The target is mycoredoxin 1 from Corynebacterium.

Target sequence: MSNVTIYATDWCPYCRSLLKGLDGQEYDLIDVDQDEEAGEWVKSVNDGNRIVPTVRYSDGTHATNPLAAEVIAKIEALA

Starting minibinder: EEKLKKKIEEQNPDTDGMIRAAFSKVLGREPTDEELIIAHIAFMKVDGVKEKYKGLSDEEKANKFLEDFIEKYFKN

Modelled complex:
Amino acid sequence: MSNVTIYATDWCPYCRSLLKGLDGQEYDLIDVDQDEEAGEWVKSVNDGNRIVPTVRYSDGTHATNPLAAEVIAKIEALA
Amino acid sequence: EEKLKKKIEEQNPDTDGMIRAAFSKVLGREPTDEELIIAHIAFMKVDGVKEKYKGLSDEEKANKFLEDFIEKYFKN
């Protein structure tokens, strides 16, 4: 289980740049179109909006459409 | 999960370019910095686009969504 879970869809205009910036990092990736609970969680942390990408960290915090550098910094802080 | 990653990696999203092109097509002008921010936010909230534009490529879906959004939100 990684420290980072990325919530995305297979049609996700902003997800490629994030995933490219995370090349070499370990993360889990969830398709919110195939996982109803994941979709509900994303909405719950985005004022009812299904915004992707949304990142969930192992400490229970989240970031909506973060920069890859922000995610890497958080991963290092969680290590 | 691997299938999802592959599909995302196959996309070629120049989101800034797509938004600017849609503004030029619909309104005949470049967006302001504020309009760019608004369009990016709307583009991130896309829900149901896969079903609404079923049969179009991922790039075609993106362009059609942006054109429709700009026409609805900014053309008046």
């Amino acid at each position: 289980m990684s420290n980072v879970t990325i919530y995305a869809t297979d049609w996700c205009p902003y997800c490629r740049s994030l995933l490219k910036g995370l090349d070499g990092q370990e993360y889990d990736l969830i398709d919110v179109d195939q996982d109803e609970e994941a979709g509900e969680w994303v909405k719950s942390v985005n004022d009812g909006n299904r915004i992707v990408p949304t990142v969930r960290y192992s400490d229970g915090t989240h970031a909506t459409n973060p920069l890859a550098a922000e995610v890497i910094a958080k991963i290092e802080a969680l290590a | 999960e691997e299938k999802l990653k592959k599909k995302i990696e196959e996309q070629n999203p120049d989101t800034d370019g797509m938004i600017r092109a849609a503004f030029s097509k619909v309104l005949g002008r470049e967006p302001t910095d504020e309009e760019l921010i608004i369009a990016h936010i709307a583009f991130m909230k896309v829900d149901g686009v896969k079903e609404k534009y079923k049969g179009l490529s991922d790039e075609e879906k993106a362009n059609k969504f942006l054109e429709d959004f700009i026409e609805k939100y900014f053309k008046n």

All structures and binding effects here come from computation, not measurement.

Candidate 1. Status of I19T with D47T: predicted affinity diminished versus the starting design, which stays the parent (the best design so far). In the parent, Ile19 in helix 2 only grazes target Tyr14, while loop residue Asp47 forms a salt bridge with target Arg50. Threonine cannot supply that charge, a possible cause, but the candidate has no reliable pose to check.

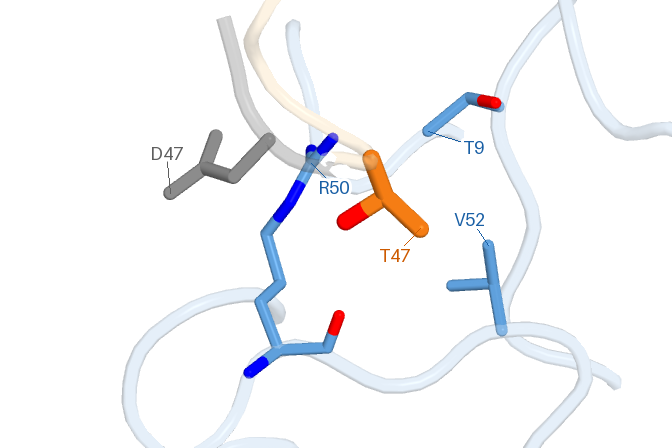
D47T overlaid on the parent's pose near target Thr9, Arg50 and Val52, with the old side chain gray, the new one orange and target residues blue. Throughout, dashed lines are the polar contacts of just the one model drawn; some don't hold up in repeat predictions, and the text doesn't count them.

Candidate 2. Judged against the parent, the K61I variant's predicted hold on the target is firmer. Lys61 in helix 5 rests against target Trp11, whereas Ile61 makes no lasting contact. Elsewhere, binder Gln11 gains contact with Trp11 and binder Val49 loses it. These changes do not clearly explain the gain. K61I is carried forward.

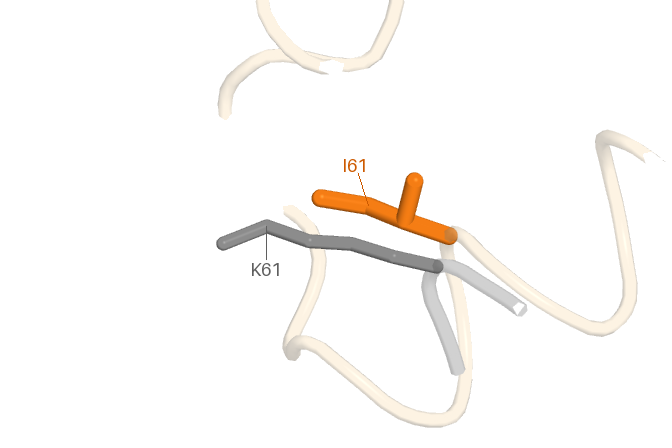
K61I, with the old binder laid onto the new pose and no target residue near enough to draw.

Candidate 3 combines Q11D, K45T and D58Y. Predicted verdict: loss. In the parent, Gln11 in helix 1 hydrogen-bonds to the backbone of target Asp10 and Cys12, loop residue Lys45 lies against target Asn49 and Ile51, and Asp58 in helix 5 touches target Trp11. A shorter aspartate might not reach that backbone, but the candidate cannot be placed with confidence.

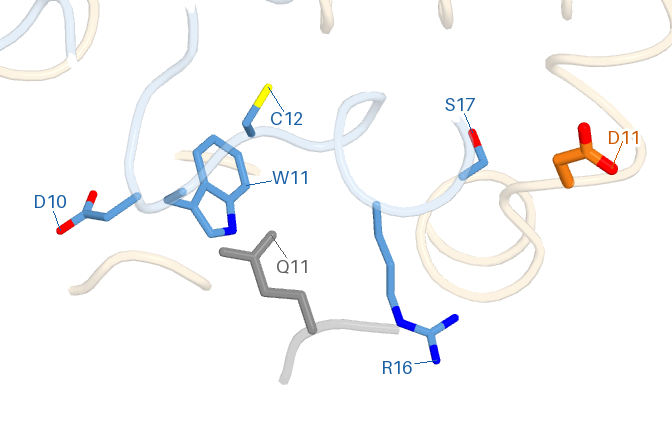
Q11D on the parent's pose, with target Asp10, Trp11, Cys12, Arg16 and Ser17.

Candidate 4. If K45I is made, binding is expected to be comparable. Isoleucine meets target Asn49 and Ile51 just as lysine does, suggesting that this loop position does not need a positive charge. Backbone hydrogen bonds to target Arg50 and Val52 appear nearby without a net benefit, and the parent stays.

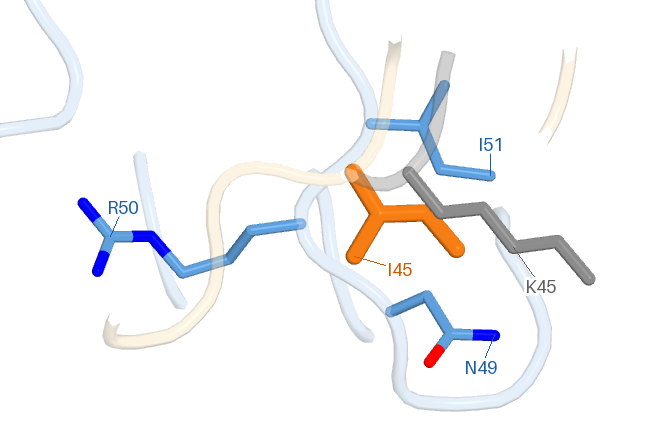
K45I beside target Asn49, Arg50 and Ile51.

Candidate 5 carries Q11I, M44R and K45E; the binder is now predicted to bind far less readily. Isoleucine cannot make the side-chain hydrogen bonds of binder Gln11, and arginine puts a charge where Met44, in helix 3, nestles against target Tyr14, Ile51 and Asn65. These or the charge reversal at position 45 could be responsible; no dependable pose emerges.

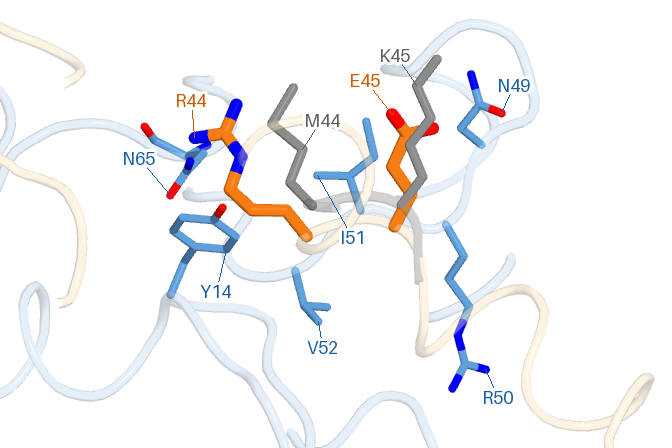
M44R and K45E on the parent's pose, with target Tyr14, Asn49, Arg50, Ile51, Val52 and Asn65.

Candidate 6. M44H with A62F is predicted to make a looser binder than the parent. His44 hydrogen-bonds to target Asn65 but gives up methionine's contacts with Tyr14 and Ile51. In helix 5, Phe62 keeps alanine's contact with target Trp11 and adds Pro13. The lost packing may outweigh the additions in this setting, though neither edit is isolated.

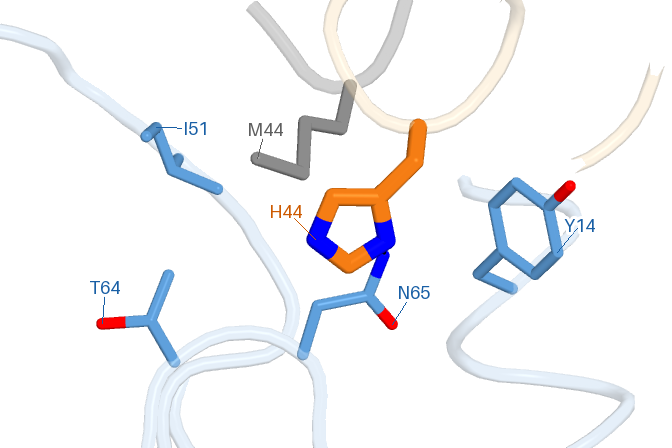
M44H among target Tyr14, Ile51, Thr64 and Asn65.

Candidate 7. Status of K7Y, E9W and G48E: computed affinity diminished. In helix 1, Lys7 loses the charge that pairs with target Asp10, while Glu9 bonds to target Arg16 only through its backbone. Loop residue Gly48 skims target Arg50 in the parent. The missing salt bridge or a less flexible loop could matter, but the new pose is uncertain.

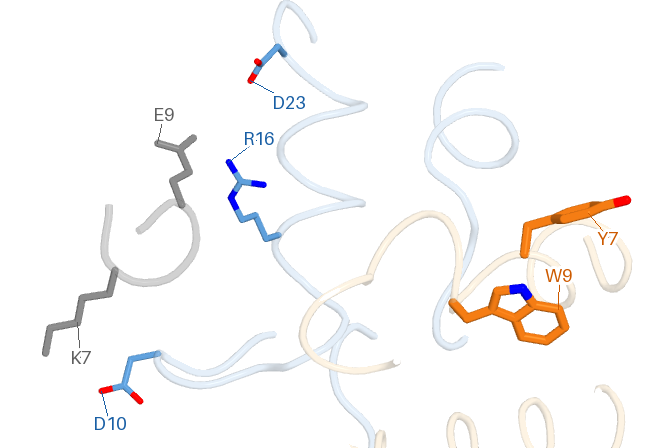
K7Y and E9W on the parent's pose, with target Asp10, Arg16 and Asp23.

Candidate 8. Against the parent, the modelled hold of the L4Y, I19Y and M44R variant is far looser. Leu4 in helix 1 fits against target Thr9, Asp10, Leu29 and Asp31, where tyrosine may be too bulky. Arg44 again accompanies a large loss, but with other edits present and no trustworthy pose, it is only a suspect.

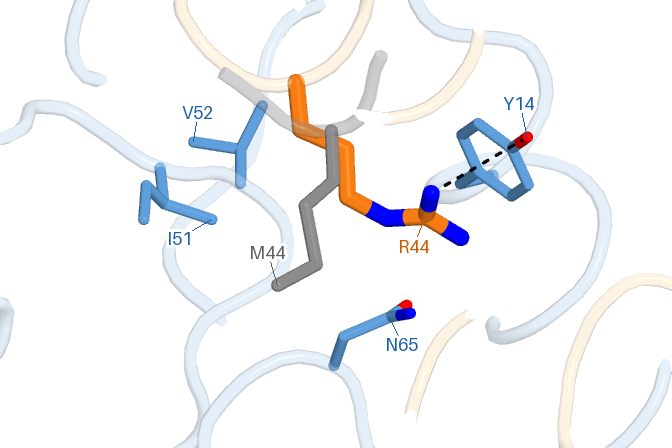
M44R near target Tyr14, Ile51, Val52 and Asn65.

Candidate 9 combines F43M, M44H and D58N. Predicted verdict: gain. Met43 in helix 3 keeps target Tyr14 and lets go of Pro13. His44 lies against target Tyr14 and Asn65 and bonds to the Val52 backbone through both its backbone and its side chain. Asn58 keeps target Trp11 and adds hydrogen bonds to Asp10, plausibly because a neutral amide suits an acidic neighbour better than another acid does. All three edits are carried forward.

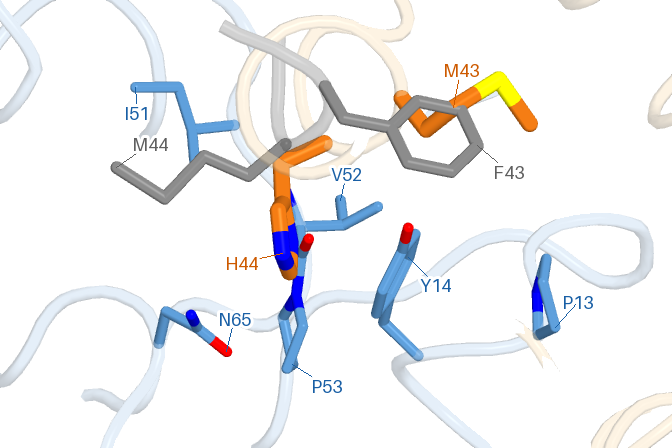
M44H and F43M with target Pro13, Tyr14, Ile51, Val52, Pro53 and Asn65.

Candidate 10. If D47W and N58D are made, binding is expected to be far poorer. The parent's Asp47 hydrogen-bonds to the backbone of target Arg50, whereas bulky Trp47 only brushes that loop. Asp58 loses the bonds to target Asp10, perhaps through charge repulsion. Both sites give up polar contacts, so the cost cannot be divided between them.

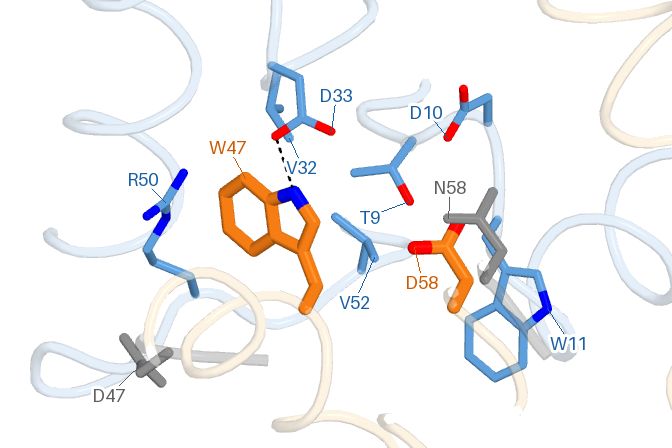
D47W and N58D, with the old binder laid onto the new pose, near target Asp10, Trp11, Arg50 and Val52.

Candidate 11 carries E1W and E9Y; the binder is now modelled as binding less readily. Glu1, at the chain's start, touches target Leu29, and the Glu9 backbone bonds to target Arg16. Neither aromatic replacement finds a steady partner. The pose shifts and binder Leu4 loses packing, so the added bulk seems to bring little in return.

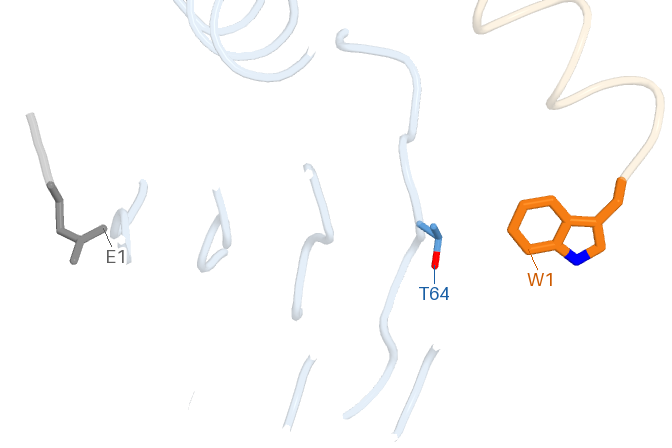
E1W, with the old binder laid onto the new pose, near target Thr64.

Candidate 12. E1S with A62F is predicted to make a far tighter binder. Where Ala62 touches only target Trp11, Phe62 spans Trp11, Pro13 and Tyr14, a patch of rings well suited to an aromatic side chain. Ser1 has no stable contact, and as the pose shifts, binder Leu4 leaves target Asp10, Leu29 and Ile30. Phe62 looks the likelier contributor, but it is not isolated, and its presence in candidate 6 suggests that context matters. Both edits are carried forward.

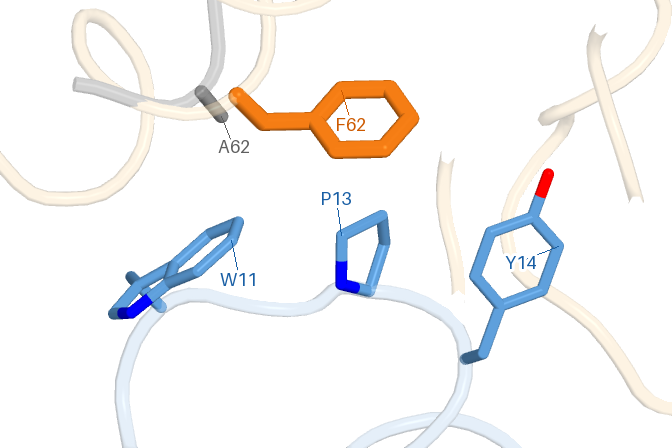
A62F against target Trp11, Pro13 and Tyr14.

Candidate 13. Status of H44W, D47L and N58Y: predicted affinity greatly diminished. Trp44, Leu47 and Tyr58 all still touch the target, but the parent's hydrogen bonds to target Val52, Asn65, Arg50 and Asp10 are gone from these positions. The pose shifts, and binder Val46 leaves target Thr9 and Trp11. A new bond from Tyr58 to target Asp33 apparently cannot compensate.

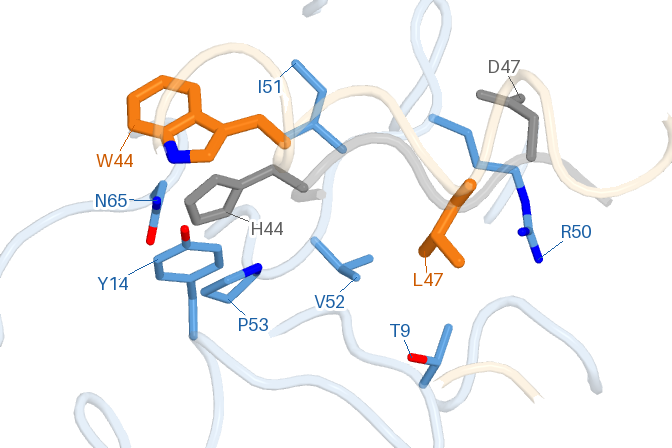
H44W and D47L near target Tyr14, Arg50, Val52 and Asn65.

Candidate 14. Judged against the parent, the F62D variant's computed hold is far looser. Asp62 keeps target Trp11 but loses Pro13 and Tyr14, and binder Phe65 comes off Trp11 as the pose shifts. This single edit shows that position 62 matters, probably because a small charged group is a poor cover for a largely nonpolar patch.

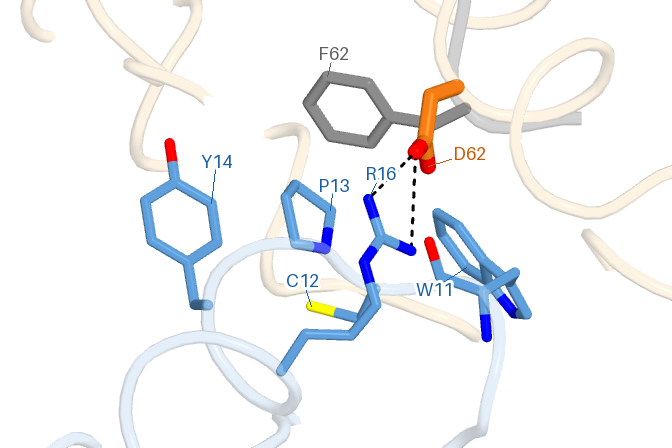
F62D with target Trp11, Cys12, Pro13, Tyr14 and Arg16.

Candidate 15 combines H44M and N58D, both returns to starting residues. Predicted verdict: loss. Met44 preserves the packing and the backbone pairing with target Val52, but lacks histidine's side-chain bonds to Val52 and Asn65. Asp58 trades a hydrogen bond to target Asp10 for a close approach of like charges. Either change could account for the decline.

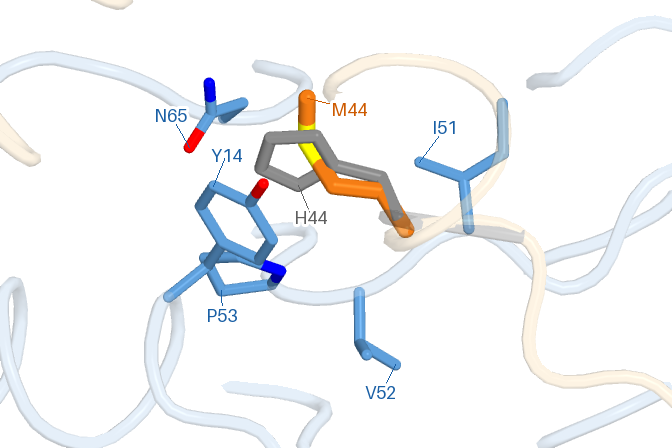
H44M among target Tyr14, Ile51, Val52, Pro53 and Asn65.

Candidate 16. If T15V and I61W are made, predicted binding is far poorer. Val15 in helix 2 touches target Pro13 and Tyr14, as threonine does. Ile61 sits against target Trp11 in the current parent, but Trp61 meets Asn49 and Ile51 in a different pose. The large ring may not fit the parent's arrangement, although a cost from losing the threonine hydroxyl cannot be excluded.

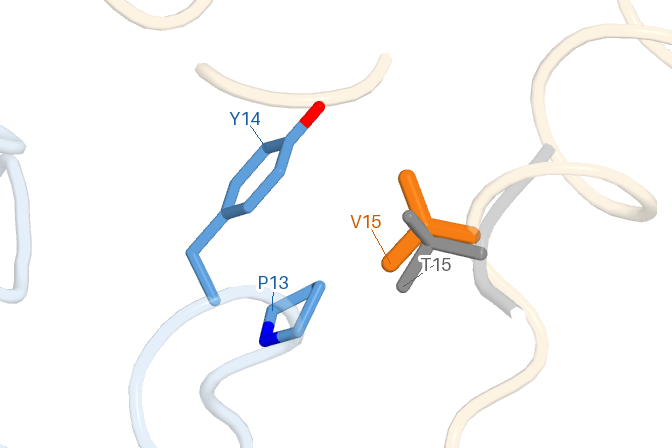
T15V beside target Pro13 and Tyr14.

Candidate 17 carries H44S and N58M; the binder is now expected to bind far less readily. Ser44 keeps only target Tyr14, presumably being too short to bridge Val52 and Asn65. Met58 retains target Trp11 but has no amide to offer Asp10. The pose shifts, and binder Val46 loses its backbone pairing with target Arg50.

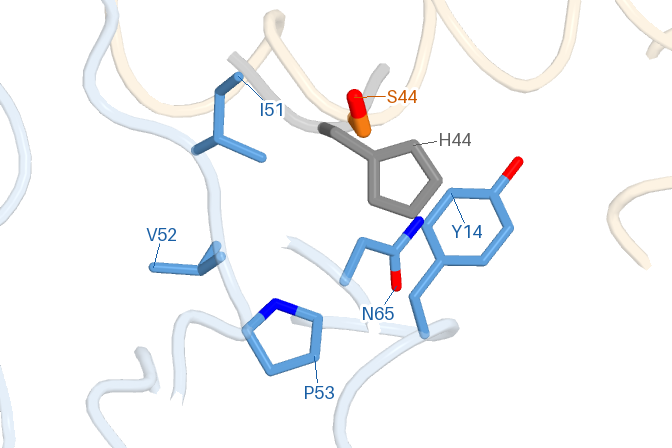
H44S with target Tyr14, Ile51, Val52, Pro53 and Asn65.

Candidate 18. Together, N12H, H44V and F62M are predicted to make a far looser binder. Loop residue His12 gains a hydrogen bond to target Arg16 in a shifted pose. However, Val44 cannot make side-chain bonds to target Val52 and Asn65, and Met62 misses target Tyr14. These losses seem to outweigh the new bond.

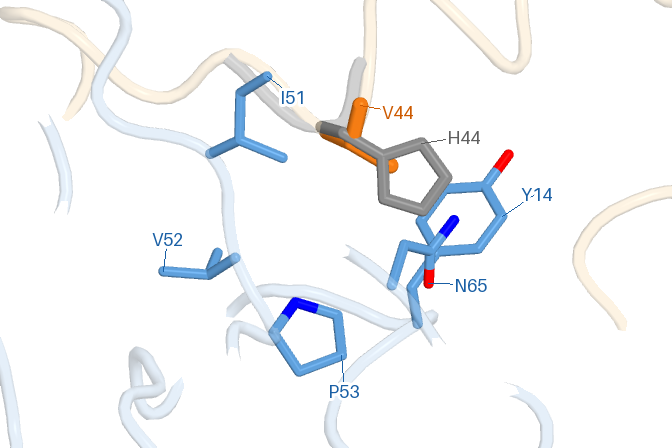
H44V near target Tyr14, Ile51, Val52, Pro53 and Asn65.

Candidate 19. Status of M43F: predicted affinity greatly diminished. Met43 only grazes target Cys12 and Tyr14, whereas Phe43 settles against Tyr14, so the contacts do not explain the result. One possibility is that the rigid ring competes for space with binder Phe62 at the same patch.

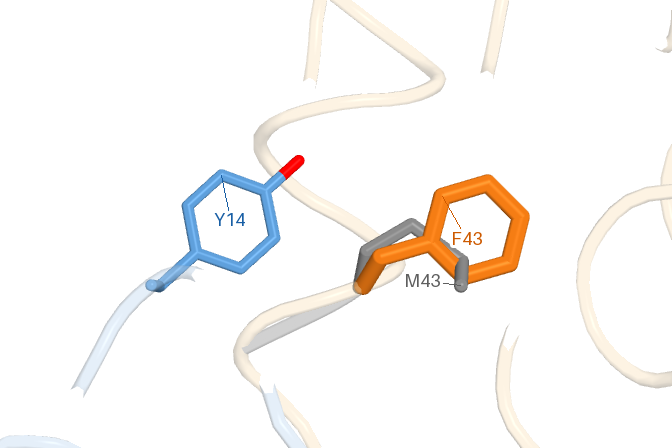
M43F beside target Tyr14.

The best design overall is candidate 12, which carries E1S, F43M, M44H, D58N, K61I and A62F. It is predicted to bind far better than the start, with a confidently modelled interface.

Final sequence: SEKLKKKIEEQNPDTDGMIRAAFSKVLGREPTDEELIIAHIAMHKVDGVKEKYKGLSNEEIFNKFLEDFIEKYFKN

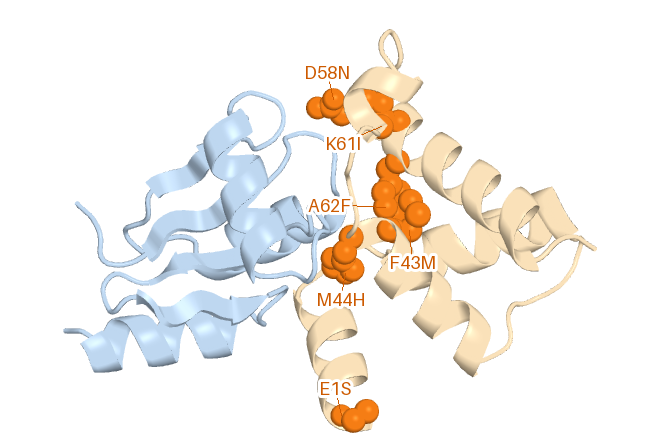
The final complex, with the target pale blue, the binder pale orange and side chains that differ from the start as orange spheres.

The predictions favor a binder that covers target Trp11, Pro13 and Tyr14 with nonpolar side chains and surrounds them with hydrogen bonds. At binder position 62, phenylalanine spans that patch and is much preferred to aspartate. Isoleucine is preferred to lysine at 61, and in the final setting methionine is much preferred to phenylalanine at 43, despite its light contact.

The evidence for the polar positions comes from combined edits. It favors histidine at 44, reaching target Asn65 and the Val52 backbone; a neutral amide at 58, beside target Asp10; and a loop with Val46 and Asp47 bonded to the backbone of target Arg50. Position 45 accepted either lysine or isoleucine in an earlier parent.

The changes to avoid are an acid at 58 or 62, replacement of His44 or Asp47, and bulky aromatics at 43, 44, 47, 58 or 61. An edit from a losing combination can still deserve another try, since His44 and Phe62 first appear in a predicted loss and both belong to the final design.